# Shaping a minibinder against ribonuclease VapC

The target is ribonuclease VapC from Alphaproteobacteria, a member of a family best known as toxins in bacterial toxin–antitoxin systems. Its site is a mostly helical surface, met by the second and third helices of a 63-residue minibinder.

Target sequence: MIYLDTSVLIAAHTIEPESDRALTWLAANSHEVLAISPWNLTEFASGLSRKVRTGKLLSEERDRTATAFAAFRHRTLEMLPLHPEHFESAAQMASIADTGLRASDALHLAIAAEAGCTLATFDKVFERAAHRFGVPIAKI

Starting binder: MRELYEYILRKIPEFLSKVFGVSLDALRYLQDILSEIVKNEEDFEYAKRVIIRFVKHRVRRRQ

The site combines the target's hydrophobic Leu23, Leu26 and Phe72 with its charged Asp20, Glu61, Arg64 and Arg75, and takes in a loop from Ile15 to Pro17. All structures and effects on binding here are computational predictions, not measurements. Each step mutates the running best, initially the starting binder, and is compared with it.

## 1. p.Tyr29Lys

The predicted effect of p.Tyr29Lys is to weaken binding. In the binder's second helix, Tyr29 rests against the target's Leu26, Ala27 and Phe72, whereas the lysine variant has no reliable placement. A flexible, charged side chain is probably a poor substitute for a ring on this hydrophobic patch. Tyr29 stays.

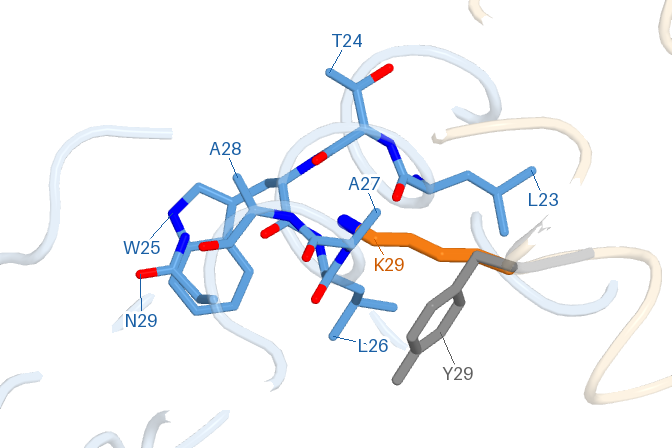
p.Tyr29Lys, overlaid on the earlier pose near the target's Leu23, Leu26 and Ala27, with the old side chain gray, the new one orange and target residues blue. Dashes in these pictures mark polar contacts in a single prediction; the text counts only contacts that most of the models share.

## 2. p.Ile37Thr

If p.Ile37Thr is engineered into this binder, the target is expected to find it a far tighter partner. Ile37, in the second helix, lies against the target's Arg64, Thr67 and Ala68, while threonine keeps only Thr67. The contacts alone do not explain the gain, though a smaller, more polar residue may suit these partly polar surroundings. This variant becomes the running best.

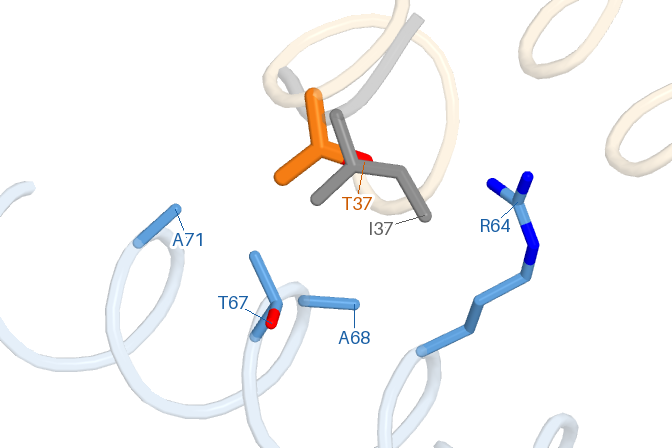
p.Ile37Thr beside the target's Arg64, Thr67 and Ala68.

## 3. p.Asp25Phe

Following p.Asp25Phe, the binder is predicted to bind much more weakly. Asp25, in the second helix, only grazes the target's Ala27, and with phenylalanine there is no dependable bound arrangement. A large hydrophobic ring may not fit at this edge of the interface, so aspartate is retained.

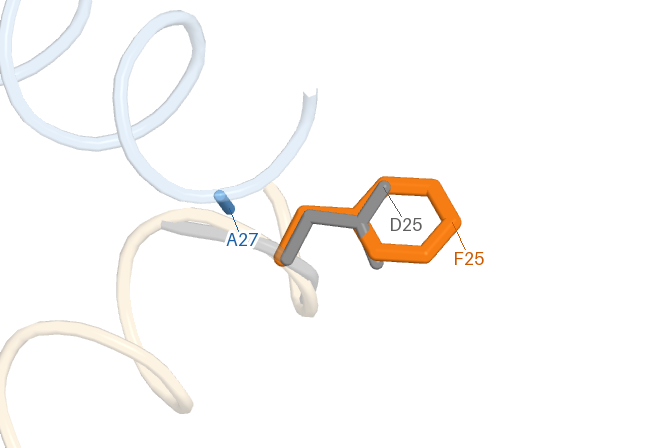
p.Asp25Phe beside the target's Ala27.

## 4. p.Tyr29Trp/p.Ile33Tyr

The p.Tyr29Trp/p.Ile33Tyr variant binds far worse in the prediction. The binder's Tyr29 covers the target's Leu23, Leu26, Ala27 and Phe72, and Ile33, one turn along, meets the target's His13 and Phe72. Enlarging both leaves the docking uncertain. Crowding around their shared partner is plausible, but neither mutation can be blamed individually. Both are discarded.

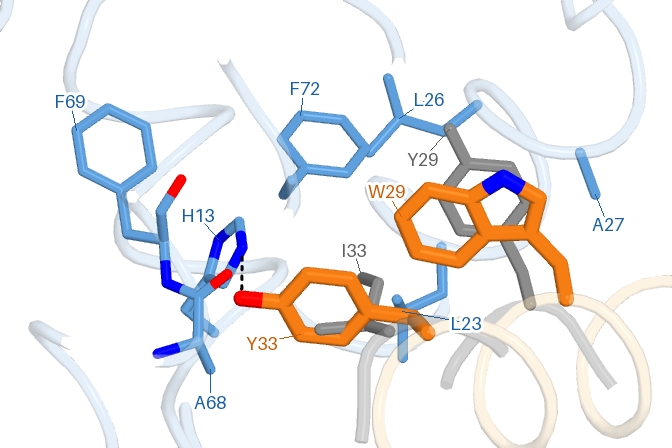
p.Tyr29Trp/p.Ile33Tyr among the target's His13, Leu23, Leu26 and Phe72.

## 5. p.Ala26Leu/p.Arg61Trp

With p.Ala26Leu/p.Arg61Trp, computed binding is much weaker than for the running best. The binder's Ala26 sits against the target's Leu23. Its Arg61, in the third helix, leans on the target's Pro17 and hydrogen-bonds to that residue's backbone. The variant finds no convincing position on the target. Extra bulk at either place could be responsible, and neither mutation is kept.

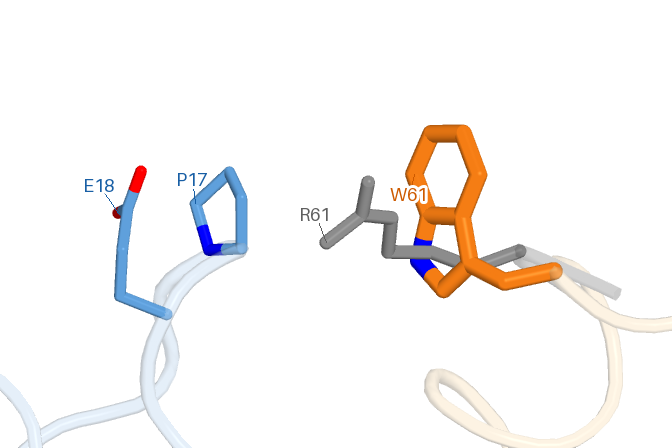
p.Arg61Trp, overlaid on the earlier pose beside the target's Pro17 and Glu18.

## 6. p.Asp32Trp

The p.Asp32Trp variant is expected to associate with the target less readily than the running best. Asp32, in the second helix, now scarcely reaches the target's Arg75. Tryptophan spreads over the target's Phe72, Arg75 and Thr76 and makes a backbone-mediated hydrogen bond with Arg75, while the binder's Thr37 picks up the target's Ala68. These additions do not explain the decline: more contact need not mean a better design. The mutation is dropped.

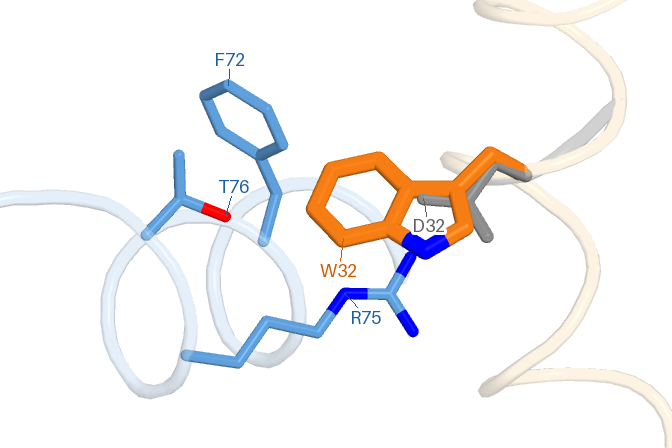
p.Asp32Trp beside the target's Phe72, Arg75 and Thr76.

## 7. p.Asp32Glu/p.Asp43Ser

What p.Asp32Glu/p.Asp43Ser does to predicted binding is weaken it sharply. The binder's Asp32 has only a marginal contact with the target's Arg75, but Asp43, in the third helix, forms a salt bridge with the target's Arg64. No trustworthy complex emerges for the variant. Losing that charge pair is a reasonable suspect, although the longer glutamate could also contribute. Both aspartates stay.

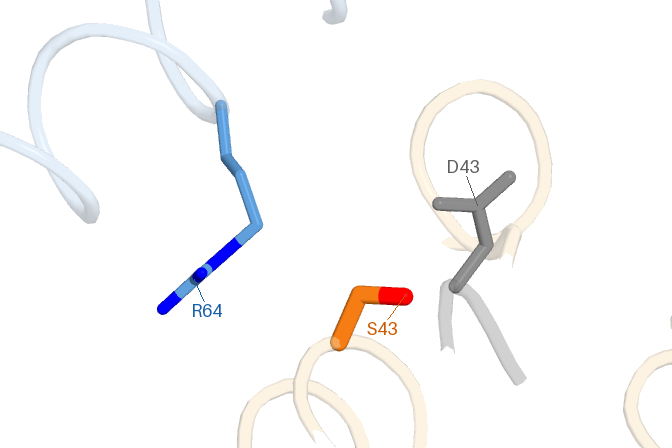
p.Asp43Ser beside the target's Arg64.

## 8. p.Tyr29Phe/p.Glu42Asn

Given p.Tyr29Phe/p.Glu42Asn, the binder is predicted to be a looser partner. Phenylalanine preserves tyrosine's contacts with the target's Leu26, Ala27 and Phe72 but loses Leu23. In the third helix, asparagine gives up Glu42's salt bridge to the target's Arg64, along with an unfavorable approach to its Glu60. The binder's Thr37 gains the target's Ala68. Either the reduced packing or the lost charge could account for the result, and the running best stands.

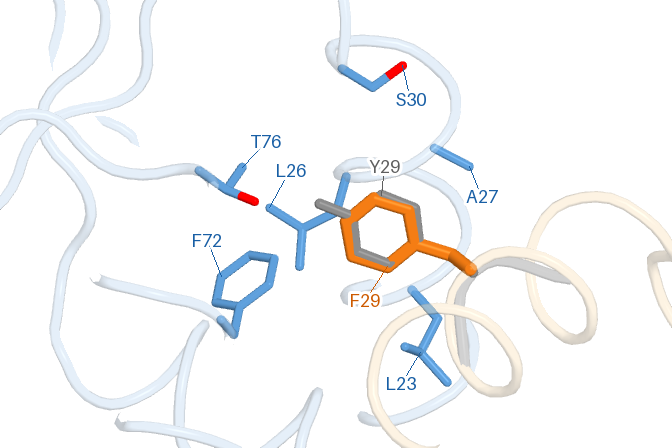
p.Tyr29Phe among the target's Leu23, Leu26, Ala27 and Phe72.

## 9. p.Asp32Tyr/p.Arg58Val

Following p.Asp32Tyr/p.Arg58Val, modelled binding is stronger. Where aspartate only skims the target's Arg75, tyrosine lies across its Phe72, Arg75 and Thr76, with a backbone-mediated hydrogen bond to Arg75 and another hydrogen bond to Thr76. In the third helix, valine still touches the target's Asp20 but cannot form arginine's salt bridge. The binder's Asp25, Ile33 and Thr37 also gain packing against the target's Ala27, Ala12 and Ala68, respectively.

Tryptophan covers the same patch in step 6 without the hydrogen bond to Thr76, so that bond may matter. Valine could also be responsible, however, and the pair enters the running best together.

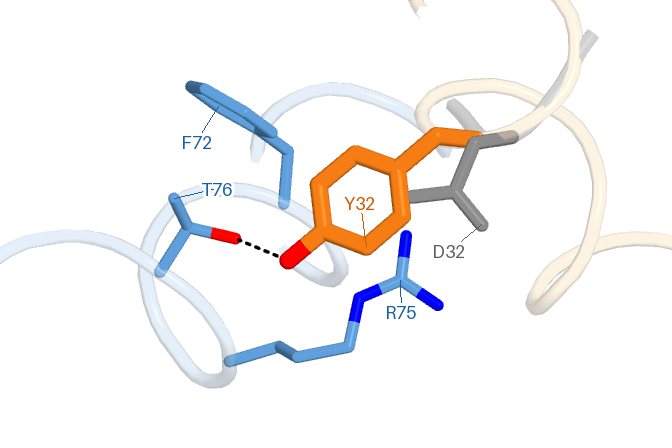
p.Asp32Tyr beside the target's Phe72, Arg75 and Thr76.

## 10. p.Glu42Asp

The p.Glu42Asp variant is predicted to bind about as well. The shorter acid hardly reaches the target's Arg64, so Glu42's salt bridge disappears. Perhaps the binder's Asp43, which also pairs with that arginine, is sufficient. This points tentatively toward p.Tyr29Phe as the cause in step 8, though the background and replacement differ. Glu42 stays.

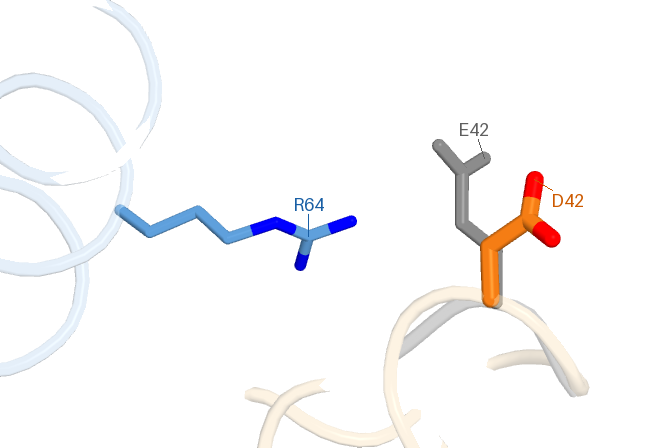
p.Glu42Asp beside the target's Arg64.

## 11. p.Glu36Pro

With p.Glu36Pro, computed binding roughly matches the running best. Glu36, in the second helix, packs against the target's Ala71 and Arg75 and forms a salt bridge with the latter. Proline keeps the packing without the bridge, and the binder's Asp25 slips off the target's Ala27. The charge pair appears dispensable, but proline, which often disturbs helices, brings no gain and is not adopted.

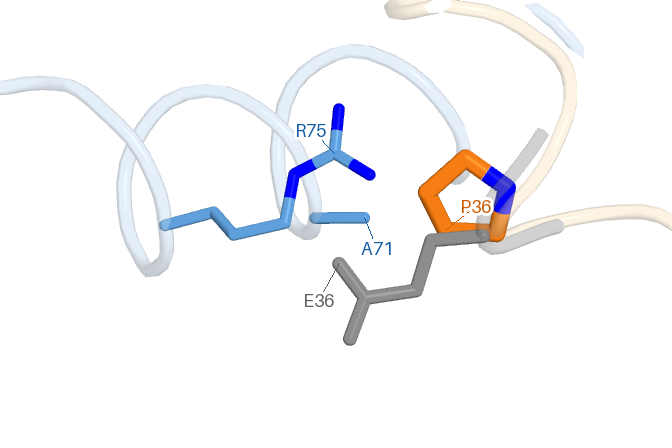
p.Glu36Pro beside the target's Ala71 and Arg75.

## 12. p.Lys18Glu/p.Arg61Gln

The p.Lys18Glu/p.Arg61Gln variant should, by prediction, associate about as readily as the running best. Position 18, in the binder's first helix, has no lasting target contact with either charge. Glutamine replaces Arg61's packing on the target's Pro17 with a hydrogen bond to its backbone, possibly an even trade. The binder's Asp25 again loses the target's Ala27. Neither mutation is carried forward.

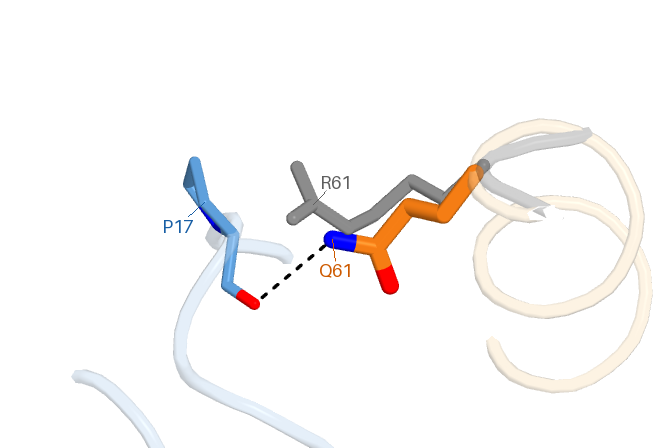
p.Arg61Gln beside the target's Pro17.

## 13. p.Glu36Arg

The predicted effect of p.Glu36Arg is to leave binding much as it is. Arginine still packs against the target's Arg75, but turns a salt bridge into a meeting of like charges. The target's Ala71 loses this partner, and its Ala27 loses the binder's Asp25. As with proline, charge here seems to matter little, perhaps because water screens it. Glu36 remains.

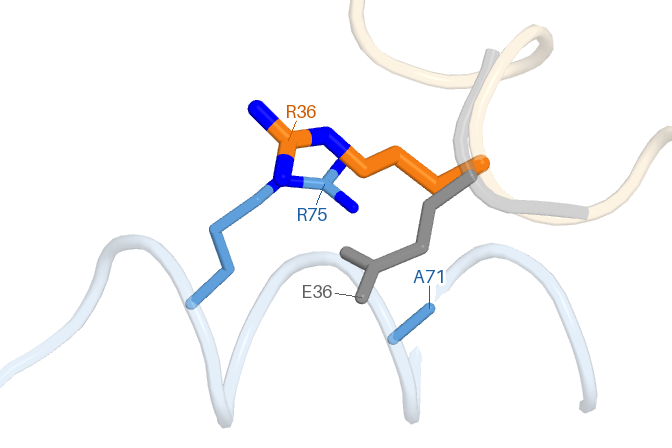
p.Glu36Arg beside the target's Ala71 and Arg75.

## 14. p.Arg53Met/p.Phe54Trp

If p.Arg53Met/p.Phe54Trp is introduced into the third helix, the target is expected to find the binder a looser partner. Methionine forfeits Arg53's salt bridge to the target's Glu61 and merely brushes its Ile15. Phe54 contacts the target's Ile15, Ser19, Asp20 and Leu23, but the larger tryptophan keeps only the last two. The Asp25 contact with the target's Ala27 also goes. Lost charge pairing, poorer ring fit or both could be at work, and the pair is discarded.

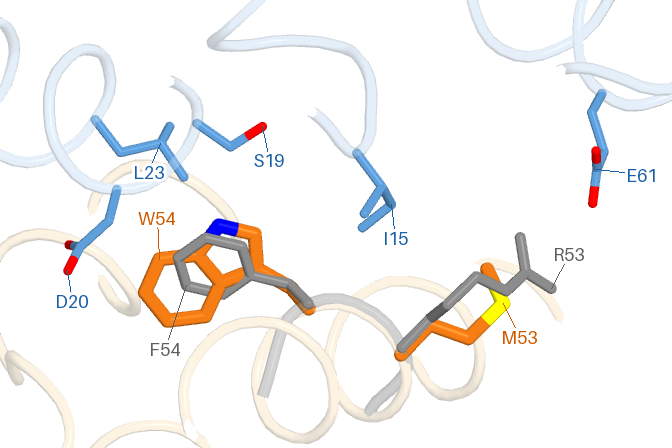
p.Arg53Met/p.Phe54Trp among the target's Ile15, Ser19, Asp20, Leu23 and Glu61.

## 15. p.Arg62Lys

Following p.Arg62Lys, predicted binding is about as strong as before. Neither side chain, near the end of the binder's third helix, holds a persistent target contact, and the positive charge is conserved. Arg62 is retained.

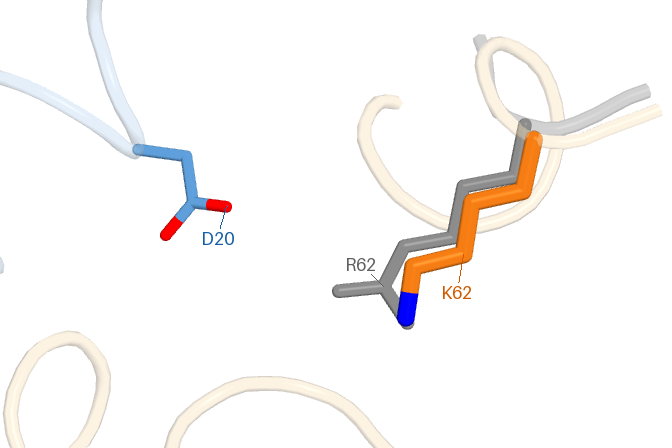
p.Arg62Lys with the target's Asp20.

## 16. p.Ala26Phe

The p.Ala26Phe variant is predicted to bind far worse. Alanine's methyl group nestles against the target's Leu23, while the phenylalanine variant has no credible docking. There is probably little room here, which would also fit the result with leucine in step 5. Ala26 stays.

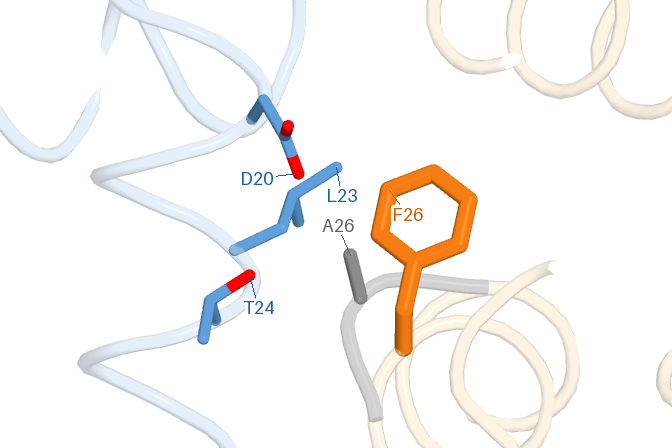
p.Ala26Phe beside the target's Asp20, Leu23 and Thr24.

## What this target wants

The overall best design comes from step 9 and carries p.Asp32Tyr/p.Ile37Thr/p.Arg58Val. It is predicted to bind far better than the starting binder, with a confidently modelled interface.

Final binder: MRELYEYILRKIPEFLSKVFGVSLDALRYLQYILSETVKNEEDFEYAKRVIIRFVKHVVRRRQ

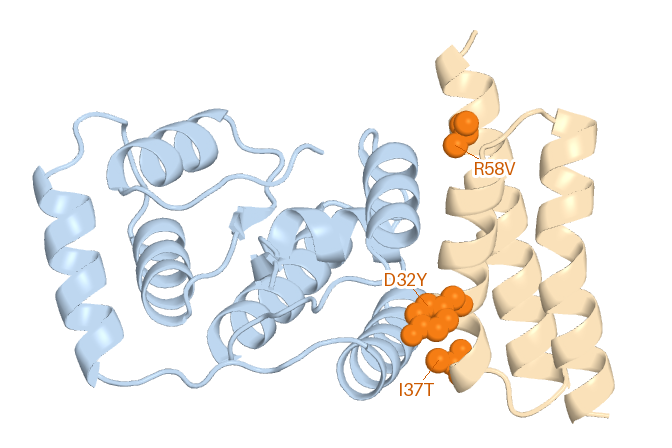
The final complex, with the target pale blue, the binder pale orange and side chains differing from the start as orange spheres.

The predictions favor a closely fitted second helix over the target's Leu23, Leu26 and Phe72: small Ala26, aromatic Tyr29, and aliphatic Leu30 and Ile33, although Leu30 is untested. Small, polar threonine at binder position 37 gives the clearest single gain. Tyr32, reaching the target's Arg75 and Thr76, is favored in combination with Val58.

In the third helix, the predictions support keeping Asp43 opposite the target's Arg64, Arg53 opposite its Glu61, and Phe54 between its Ile15 and Leu23, though each is tested only in a double mutant. Binder positions 18, 36, 42, 61 and 62 tolerate some substitution, and the salt bridges from 36 and 42 each appear optional.

They argue against phenylalanine at binder positions 25 and 26, lysine at 29 and tryptophan at 32 and, less certainly, against enlarging 29, 33 or 54. On this surface, they favor side chains that fit over those that simply add bulk.